The starting design is an antibody Fv that the modelling cannot place with confidence on its target, a DUF1918 domain-containing protein from Nocardioidaceae. All structures and binding outcomes here are computational estimates, and none has been measured.

Target: MDNEPNVILRGGPADGEVRRLPELGEPMPYEDEGGGSITYFDTGETAEQAGVALRVYEPHRRPG

Starting design: VH: QVKLVESGGGVVQPGRSLRLSCEASGFKFRSAAMHWVRQAPGKGLEWVAVILSNVPFPYYADSVKGRFTISRDNSKNTVFMQMDSLRAEDTAVYYCHREKGGLSNYFFYWGQGTLVTVSS VL: DIQMTQSPSTLSASVGDRVTITCRASQSIGNYLAWYQQKAGKAPKLLIYKASELDSGVPSRFSGSGSETDFTLTISSLQPDDVATYYCQQYKSFPTTFGQGTKVEIK

Folding the sequences together gives this model.
């Protein structure tokens, strides 16, 4: 049972949610409850939830 | 207007079990890690357990590992703590709390707590 | 774990006195420190976060200072409503930890 998350979502409809992704760096698609679609992008930042290190993903690409 | 309401406390003998509940409102429950913190009578505050936001991934203080189980039901905006093999040292008021943001574990909003008394 | 040590454990003062409570962390926590007020029979209430930021609605006679390992909560003019136990909390590192508390009484 591999369940340790490695990603936290910041902003958008999934703000604060965590995920386990098989590889970091790739955009993560998200479908909200209303059927809308949004993509979360790897920011390269690290944050924590309860001491678990998590790569931050946001619903927009960073400039540059 | 974050609101947290703890329940399920009571008086029990050592070795028995209790199940605590905490109903939450005023924030997106699914997006928050949820904690239990306790305070023994006349004593300070001690962190007990946490469960991560939308997943069943818990951590525990050493003093309760193997005896307590934290869980959550996102459809009911509720976090639970099953407390087994209770000891006198577990006597405390138990508070639940949400973890705000990804940078820190500070506890801004508190309910009234629920009292657990473990005595013969 | 980061240990938080408060002093004094108990403090008696007169209405109008300046009251100072200290909190020391066992390792640097930057400014990730909160102060709470707890009145008898009630849950803790946040007073100060980030070492010096007053929470909304907290009377201006409360102030916080310090950084890294040494922190101070000050009540510039003690009022009867301030009778309570005060706790510091570090939230730099998991698990979050609290000081043992300082009980403030009126003489």

Residues are numbered sequentially along each chain.

## Candidate 1

Q: What does heavy-chain p.Phe57Leu, in CDR-H2, do to the starting design?

A: Predicted binding is reduced. An aromatic ring gives way to a smaller aliphatic side chain, but neither design has a reliable pose, so contacts cannot explain the drop.

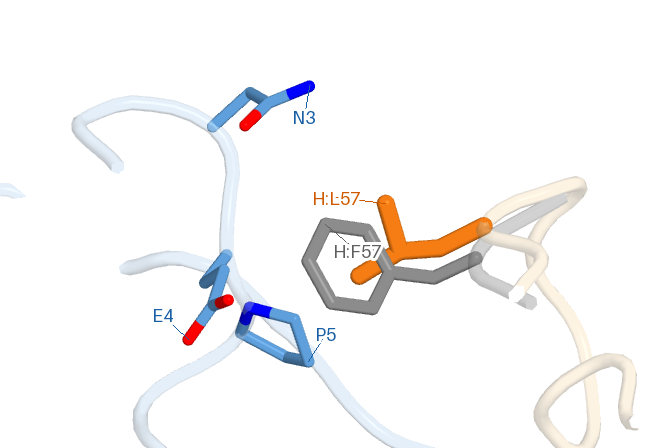
Heavy-chain p.Phe57Leu with target Asn3, Glu4 and Pro5, showing the old side chain in gray, the new in orange and the target in blue. Throughout, dashed lines are the polar contacts of just the one model drawn; some don't hold up in repeat predictions, and the text doesn't count them.

## Candidate 2

Q: How does heavy-chain p.Val50Phe, also in CDR-H2, compare?

A: It scores below the starting design in the prediction. The larger ring may be hard to accommodate, though the pose remains too uncertain to tell.

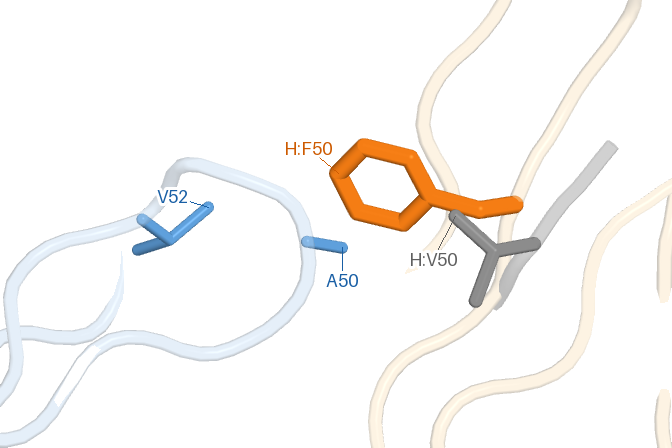
Heavy-chain p.Val50Phe with target Ala50 and Val52.

## Candidate 3

Q: What follows from heavy-chain p.Pro56Gly in the same loop?

A: Predicted binding is improved, and this becomes the current lead. A credible pose emerges, although Gly56 has no stable contact with the target. Removing proline's backbone constraint may let CDR-H2 position its other residues.

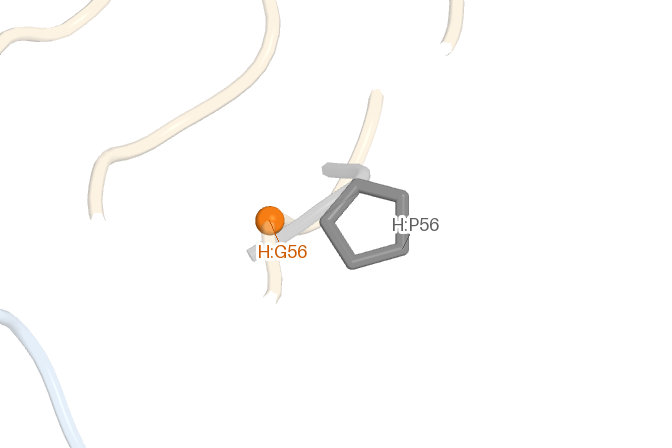
Heavy-chain p.Pro56Gly, with no target residue close enough to draw.

## Candidate 4

Q: How does the lead respond to heavy-chain p.Phe57Trp?

A: Predicted affinity decreases. Phe57 rests against target Asn3, Glu4 and Pro5, whereas tryptophan leaves the pose uncertain. Since leucine also fell behind, the site may suit phenylalanine's particular size and shape.

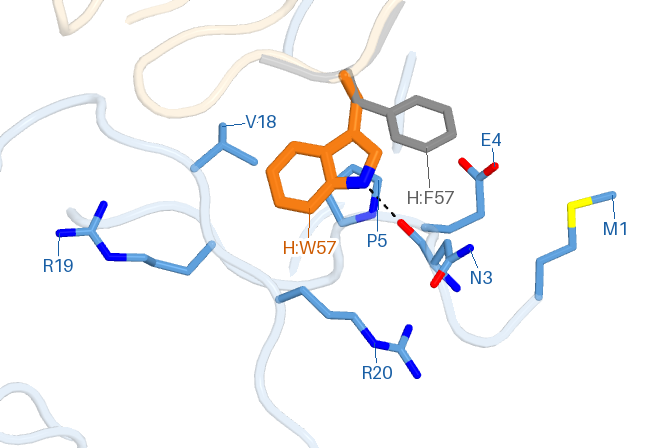
Heavy-chain p.Phe57Trp with target Asn3 to Pro5 and Val18 to Arg20.

## Candidate 5

Q: What happens when heavy-chain p.Ser53Asn is paired with light-chain p.Phe94Tyr in CDR-L3?

A: The pair comes out far behind in the prediction. Heavy-chain Ser53 hydrogen-bonds to target Gln49 and the backbone of Gly16 and Val18, while light-chain Phe94 touches target Gly51. The mutant has no dependable pose. Asparagine may be too long for serine's network, but the two effects cannot be separated.

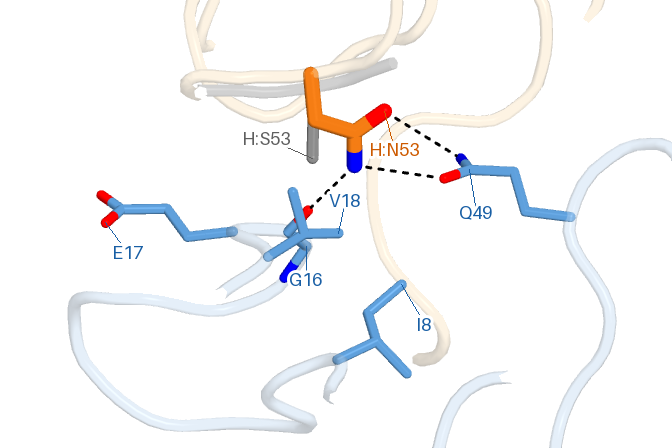
Heavy-chain p.Ser53Asn with target Gly16, Glu17, Val18 and Gln49.

## Candidate 6

Q: What is the effect of heavy-chain p.Tyr59Pro in CDR-H2?

A: Predicted binding is greatly reduced. Tyr59 hydrogen-bonds to target Glu4 and lies against Val52; with proline, the complex cannot be placed reliably. Proline lacks both the hydroxyl and the aromatic face, and may also distort the backbone.

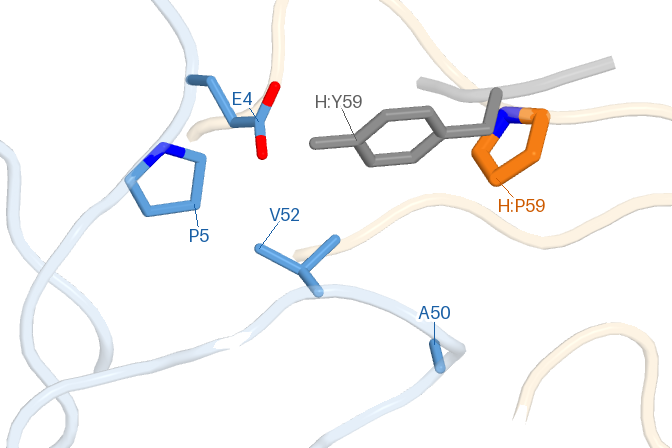
Heavy-chain p.Tyr59Pro with target Glu4, Pro5, Ala50 and Val52.

## Candidate 7

Q: How does heavy-chain p.Asn54Gly, in CDR-H2, fare?

A: It is a far better predicted binder and takes the lead, keeping Gly56. Asn54 sits against target Glu17, while glycine only grazes Glu17, Val18 and Arg19. Heavy-chain Phe57 now reaches target Arg19 and Arg20, suggesting that less bulk or a freer backbone lets the loop settle.

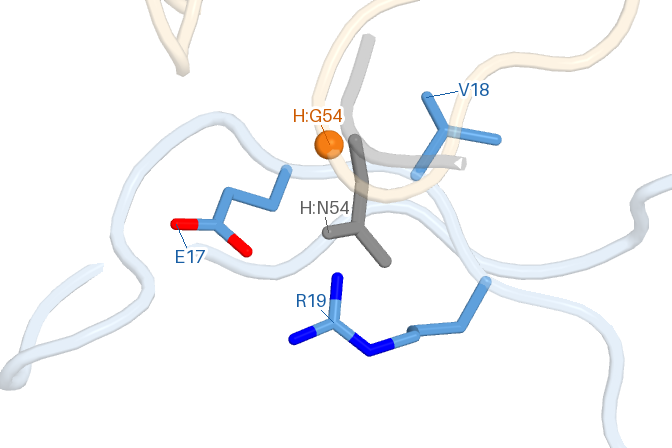
Heavy-chain p.Asn54Gly with target Glu17, Val18 and Arg19.

## Candidate 8

Q: What comes of heavy-chain p.Gly102Ser in CDR-H3 with light-chain p.Tyr91Val in CDR-L3?

A: Predicted affinity increases, and both mutations join the current lead. Neither position holds a lasting target contact, before or after. Heavy-chain Ser104 and Asn105 now pack against target Ala50, with Ser104 hydrogen-bonding to its backbone. Heavy-chain Leu103 leaves target Ile8 and Arg10, and light-chain Phe94 leaves target Gly51. CDR-H3 seems to shift, but neither mutation can be credited alone.

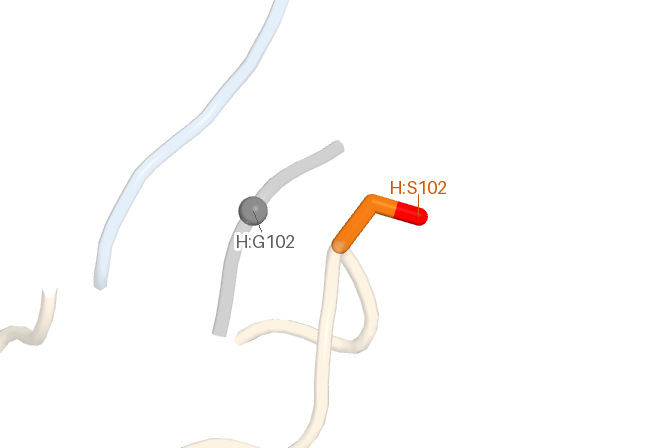
Heavy-chain p.Gly102Ser, with the old binder laid onto the new pose and no target residue close enough to draw.

## Candidate 9

Q: Does heavy-chain p.Leu103Ile, in CDR-H3, change the prediction?

A: Yes, predicted binding is reduced. Neither isomer steadily engages the target, but neighboring Ser104 stops packing against target Ala50. Isoleucine's branching near the backbone may disturb the loop.

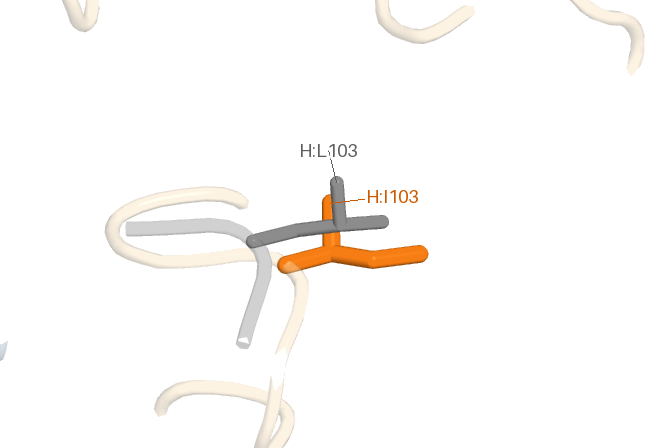
Heavy-chain p.Leu103Ile, with no target residue close enough to draw.

## Candidate 10

Q: How do heavy-chain p.Ser31Thr and p.Ala32Ser, in CDR-H1, perform together?

A: They score far below the current lead in the prediction. Thr31 still touches target Gly16 but lacks serine's hydrogen bond to the Asp15 backbone, and Ser32 gives up alanine's faint contact with target Gln49. Heavy-chain Leu52 also loses target Pro5, and Ser53 its bond to target Val18, so the disturbance appears to reach CDR-H2.

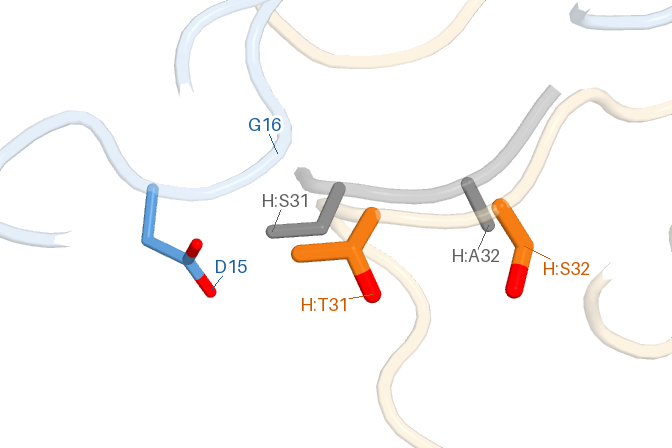
Heavy-chain p.Ser31Thr and p.Ala32Ser with target Asp15 and Gly16.

## Candidate 11

Q: What does heavy-chain p.Ser31Thr do alone?

A: Predicted affinity falls sharply. Contact with target Gly16 stays, and the bond to the Asp15 backbone again disappears. Threonine's extra methyl probably keeps its hydroxyl from taking serine's position.

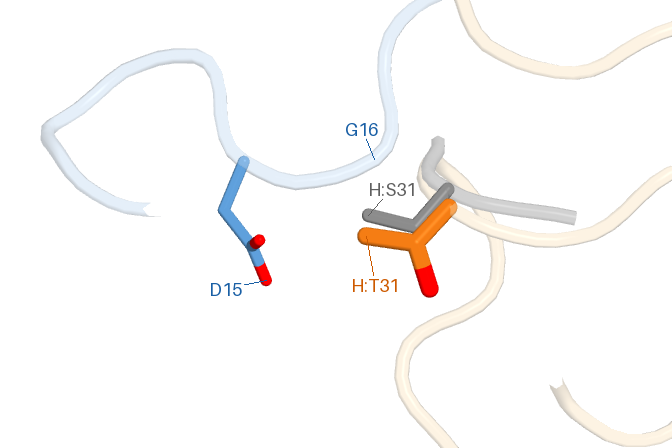
Heavy-chain p.Ser31Thr with target Asp15 and Gly16.

## Candidate 12

Q: What results from heavy-chain p.Phe107Thr in CDR-H3 with light-chain p.Asp55Glu in CDR-L2?

A: This is a poorer predicted binder. Neither site has a persistent target contact in either design. Heavy-chain Ser104 and Asn105 let go of target Ala50, while heavy-chain Leu103 gains target Arg10 and light-chain Phe94 gains target Ala50. The new packing apparently does not compensate, and either mutation could be responsible.

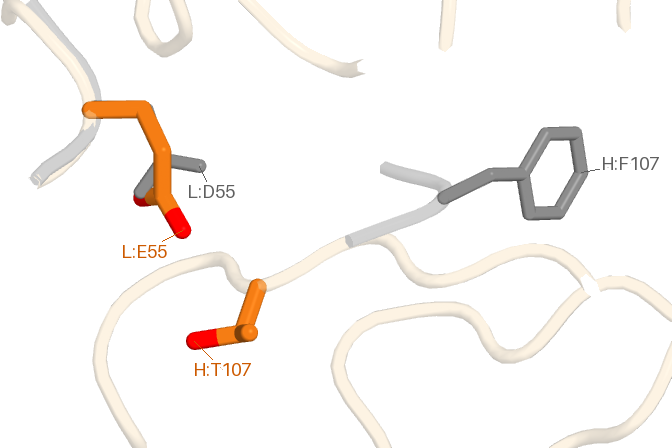
Heavy-chain p.Phe107Thr and light-chain p.Asp55Glu, with the old binder laid onto the new pose and no target residue close enough to draw.

## Candidate 13

Q: Where does light-chain p.Ser93Gly, in CDR-L3, leave the design?

A: Predicted binding is essentially unchanged, so the lead stays. Neither residue steadily touches the target. A new hydrogen bond from heavy-chain Lys28 to the target Pro13 backbone brings no evident benefit.

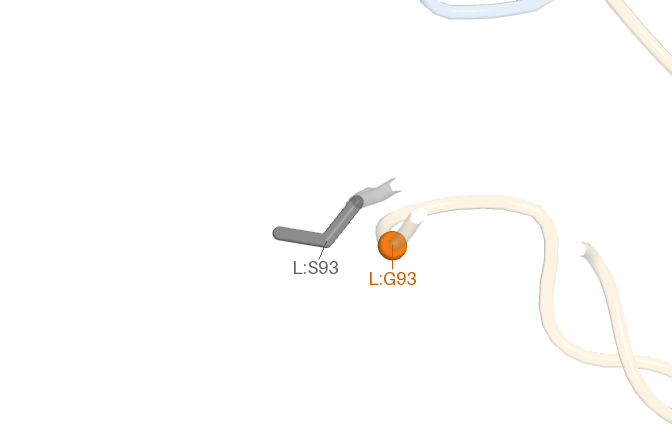
Light-chain p.Ser93Gly, with no target residue close enough to draw.

## Candidate 14

Q: What does heavy-chain p.Ala33Asp do in CDR-H1?

A: Predicted binding drops steeply. Ala33 nestles against target Gln49, and aspartate leaves no trustworthy pose. A larger, charged group is probably costly to bury there.

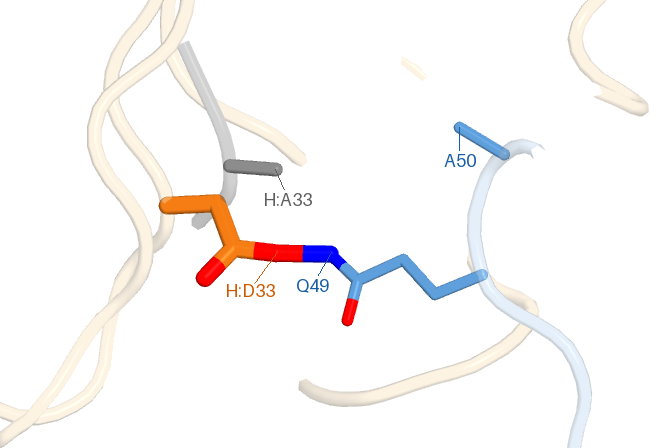
Heavy-chain p.Ala33Asp with target Gln49 and Ala50.

## Candidate 15

Q: How does heavy-chain p.Ser104Val, in CDR-H3, compare?

A: It comes out far behind in the prediction. Valine touches target Glu48 and Ala50 but has no hydroxyl to keep serine's bond to the Ala50 backbone. Heavy-chain Leu52 also loses target Pro5 and Val52, and heavy-chain Phe57 loses target Arg19. That bond may help seat the wider interface.

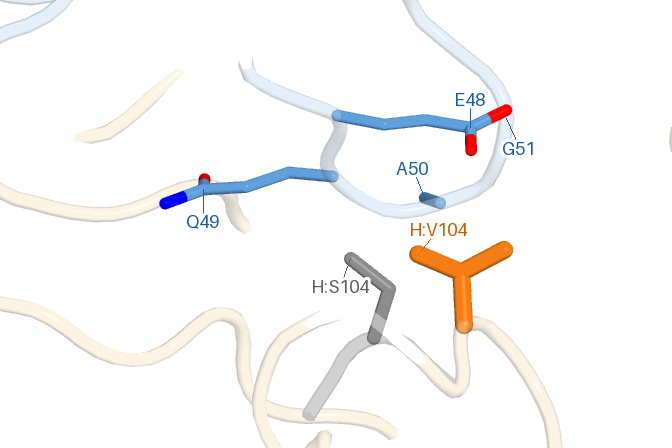
Heavy-chain p.Ser104Val with target Glu48, Gln49, Ala50 and Gly51.

## Candidate 16

Q: What follows from heavy-chain p.Arg30Glu in CDR-H1 combined with p.Tyr59Pro?

A: Predicted affinity decreases greatly. Arg30 forms a salt bridge with target Glu17, and Tyr59 lies against target Val52; the mutant's pose is uncertain. Glutamate would be expected to repel Glu17, but Pro59 alone was very damaging in an earlier lead, so the charge reversal's share is unknown.

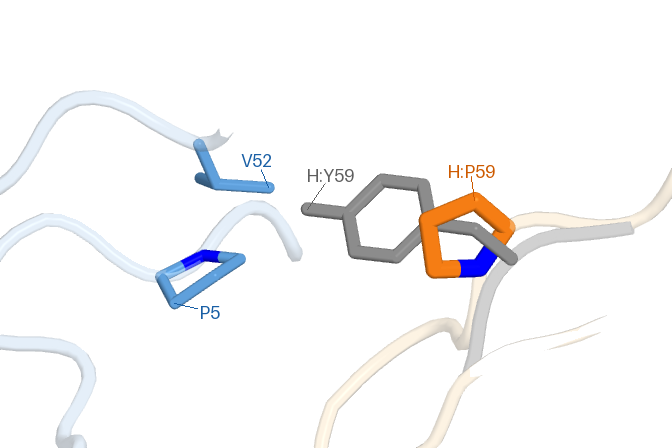
Heavy-chain p.Tyr59Pro with target Pro5 and Val52, the variant laid onto the earlier design's pose.

## Candidate 17

Q: What happens when heavy-chain p.Gly54Asn restores the original residue?

A: Predicted binding is much reduced. Asparagine packs against target Glu17, which glycine only brushes. Heavy-chain Phe57 trades target Val18, Arg19 and Arg20 for Glu4, and heavy-chain Lys28 gains a bond to the target Pro13 backbone. This mirrors candidate 7, supporting the idea that Gly54 helps position Phe57.

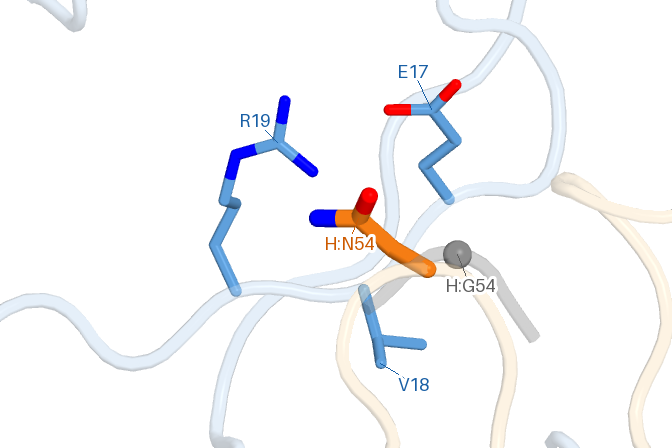
Heavy-chain p.Gly54Asn with target Glu17, Val18 and Arg19.

## Candidate 18

Q: How do heavy-chain p.Ser31Thr and p.Leu103Ile behave in combination?

A: They score below the current lead in the prediction, though less severely than Thr31 alone. Thr31 touches target Asp15 and Gly16, but loses serine's bond to Asp15 and forms one from its own backbone to target Gln49. Ile103 stays clear of steady contact. The heavy-chain Gly54 and Val55 backbones gain bonds to target Gly16 and Glu17, respectively, perhaps offsetting some losses: heavy-chain Leu52 leaves target Pro5, Ser53 loses its Val18 bond, and Phe57 leaves Arg19.

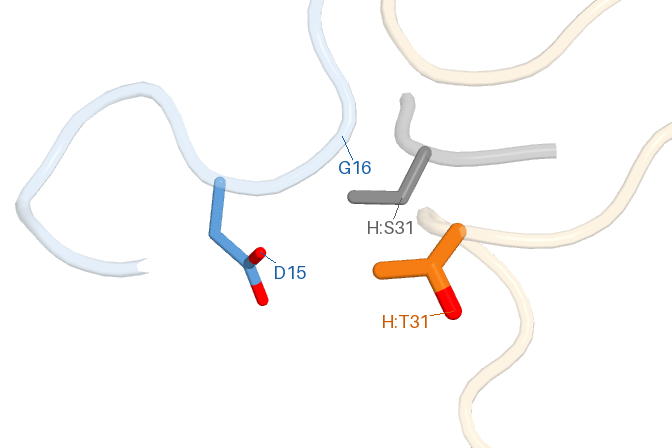
Heavy-chain p.Ser31Thr with target Asp15 and Gly16.

## What the target favors

Candidate 8 is the best design overall, carrying heavy-chain p.Asn54Gly, p.Pro56Gly and p.Gly102Ser with light-chain p.Tyr91Val. It is a far better predicted binder than the start, with a moderately confident interface.

Final design: VH: QVKLVESGGGVVQPGRSLRLSCEASGFKFRSAAMHWVRQAPGKGLEWVAVILSGVGFPYYADSVKGRFTISRDNSKNTVFMQMDSLRAEDTAVYYCHREKGSLSNYFFYWGQGTLVTVSS VL: DIQMTQSPSTLSASVGDRVTITCRASQSIGNYLAWYQQKAGKAPKLLIYKASELDSGVPSRFSGSGSETDFTLTISSLQPDDVATYYCQQVKSFPTTFGQGTKVEIK

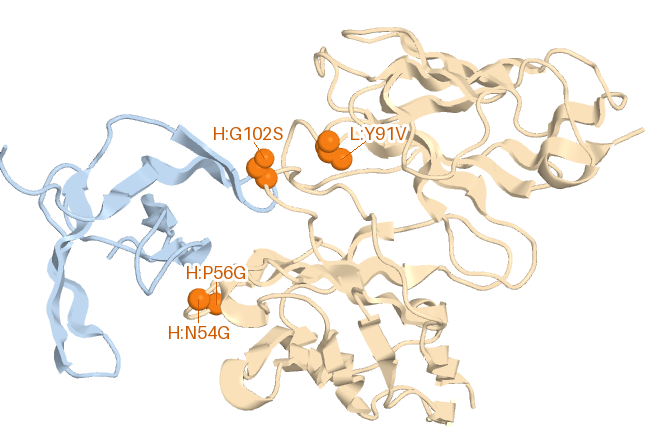
The final complex, with the target pale blue, the binder pale orange and side chains that differ from the start as orange spheres.

The predictions favor an interface carried by the heavy chain, with small polar side chains meeting the target's exposed backbone. Heavy-chain Ser31 bonds to target Asp15, Ser53 to target Gly16 and Val18, and Ser104, alongside Glu99 and Asn105, to target Ala50. Heavy-chain Arg30 supplies a positive charge opposite target Glu17.

Hydrophobic packing completes the site. Heavy-chain Ala33 and Val50 meet target Gln49 and Ala50, respectively, while heavy-chain Leu52, Phe57 and Tyr59 together cover target Pro5, Val18 to Arg20, and Val52. Glycines at heavy-chain 54 and 56 seem to let that loop fit.

In the heavy chain, the predictions disfavor branching next to the backbone at 31, 103 and 104, aspartate at 33, a bulky ring at 50, asparagine at 54, leucine or tryptophan at 57, and proline at 56 or 59.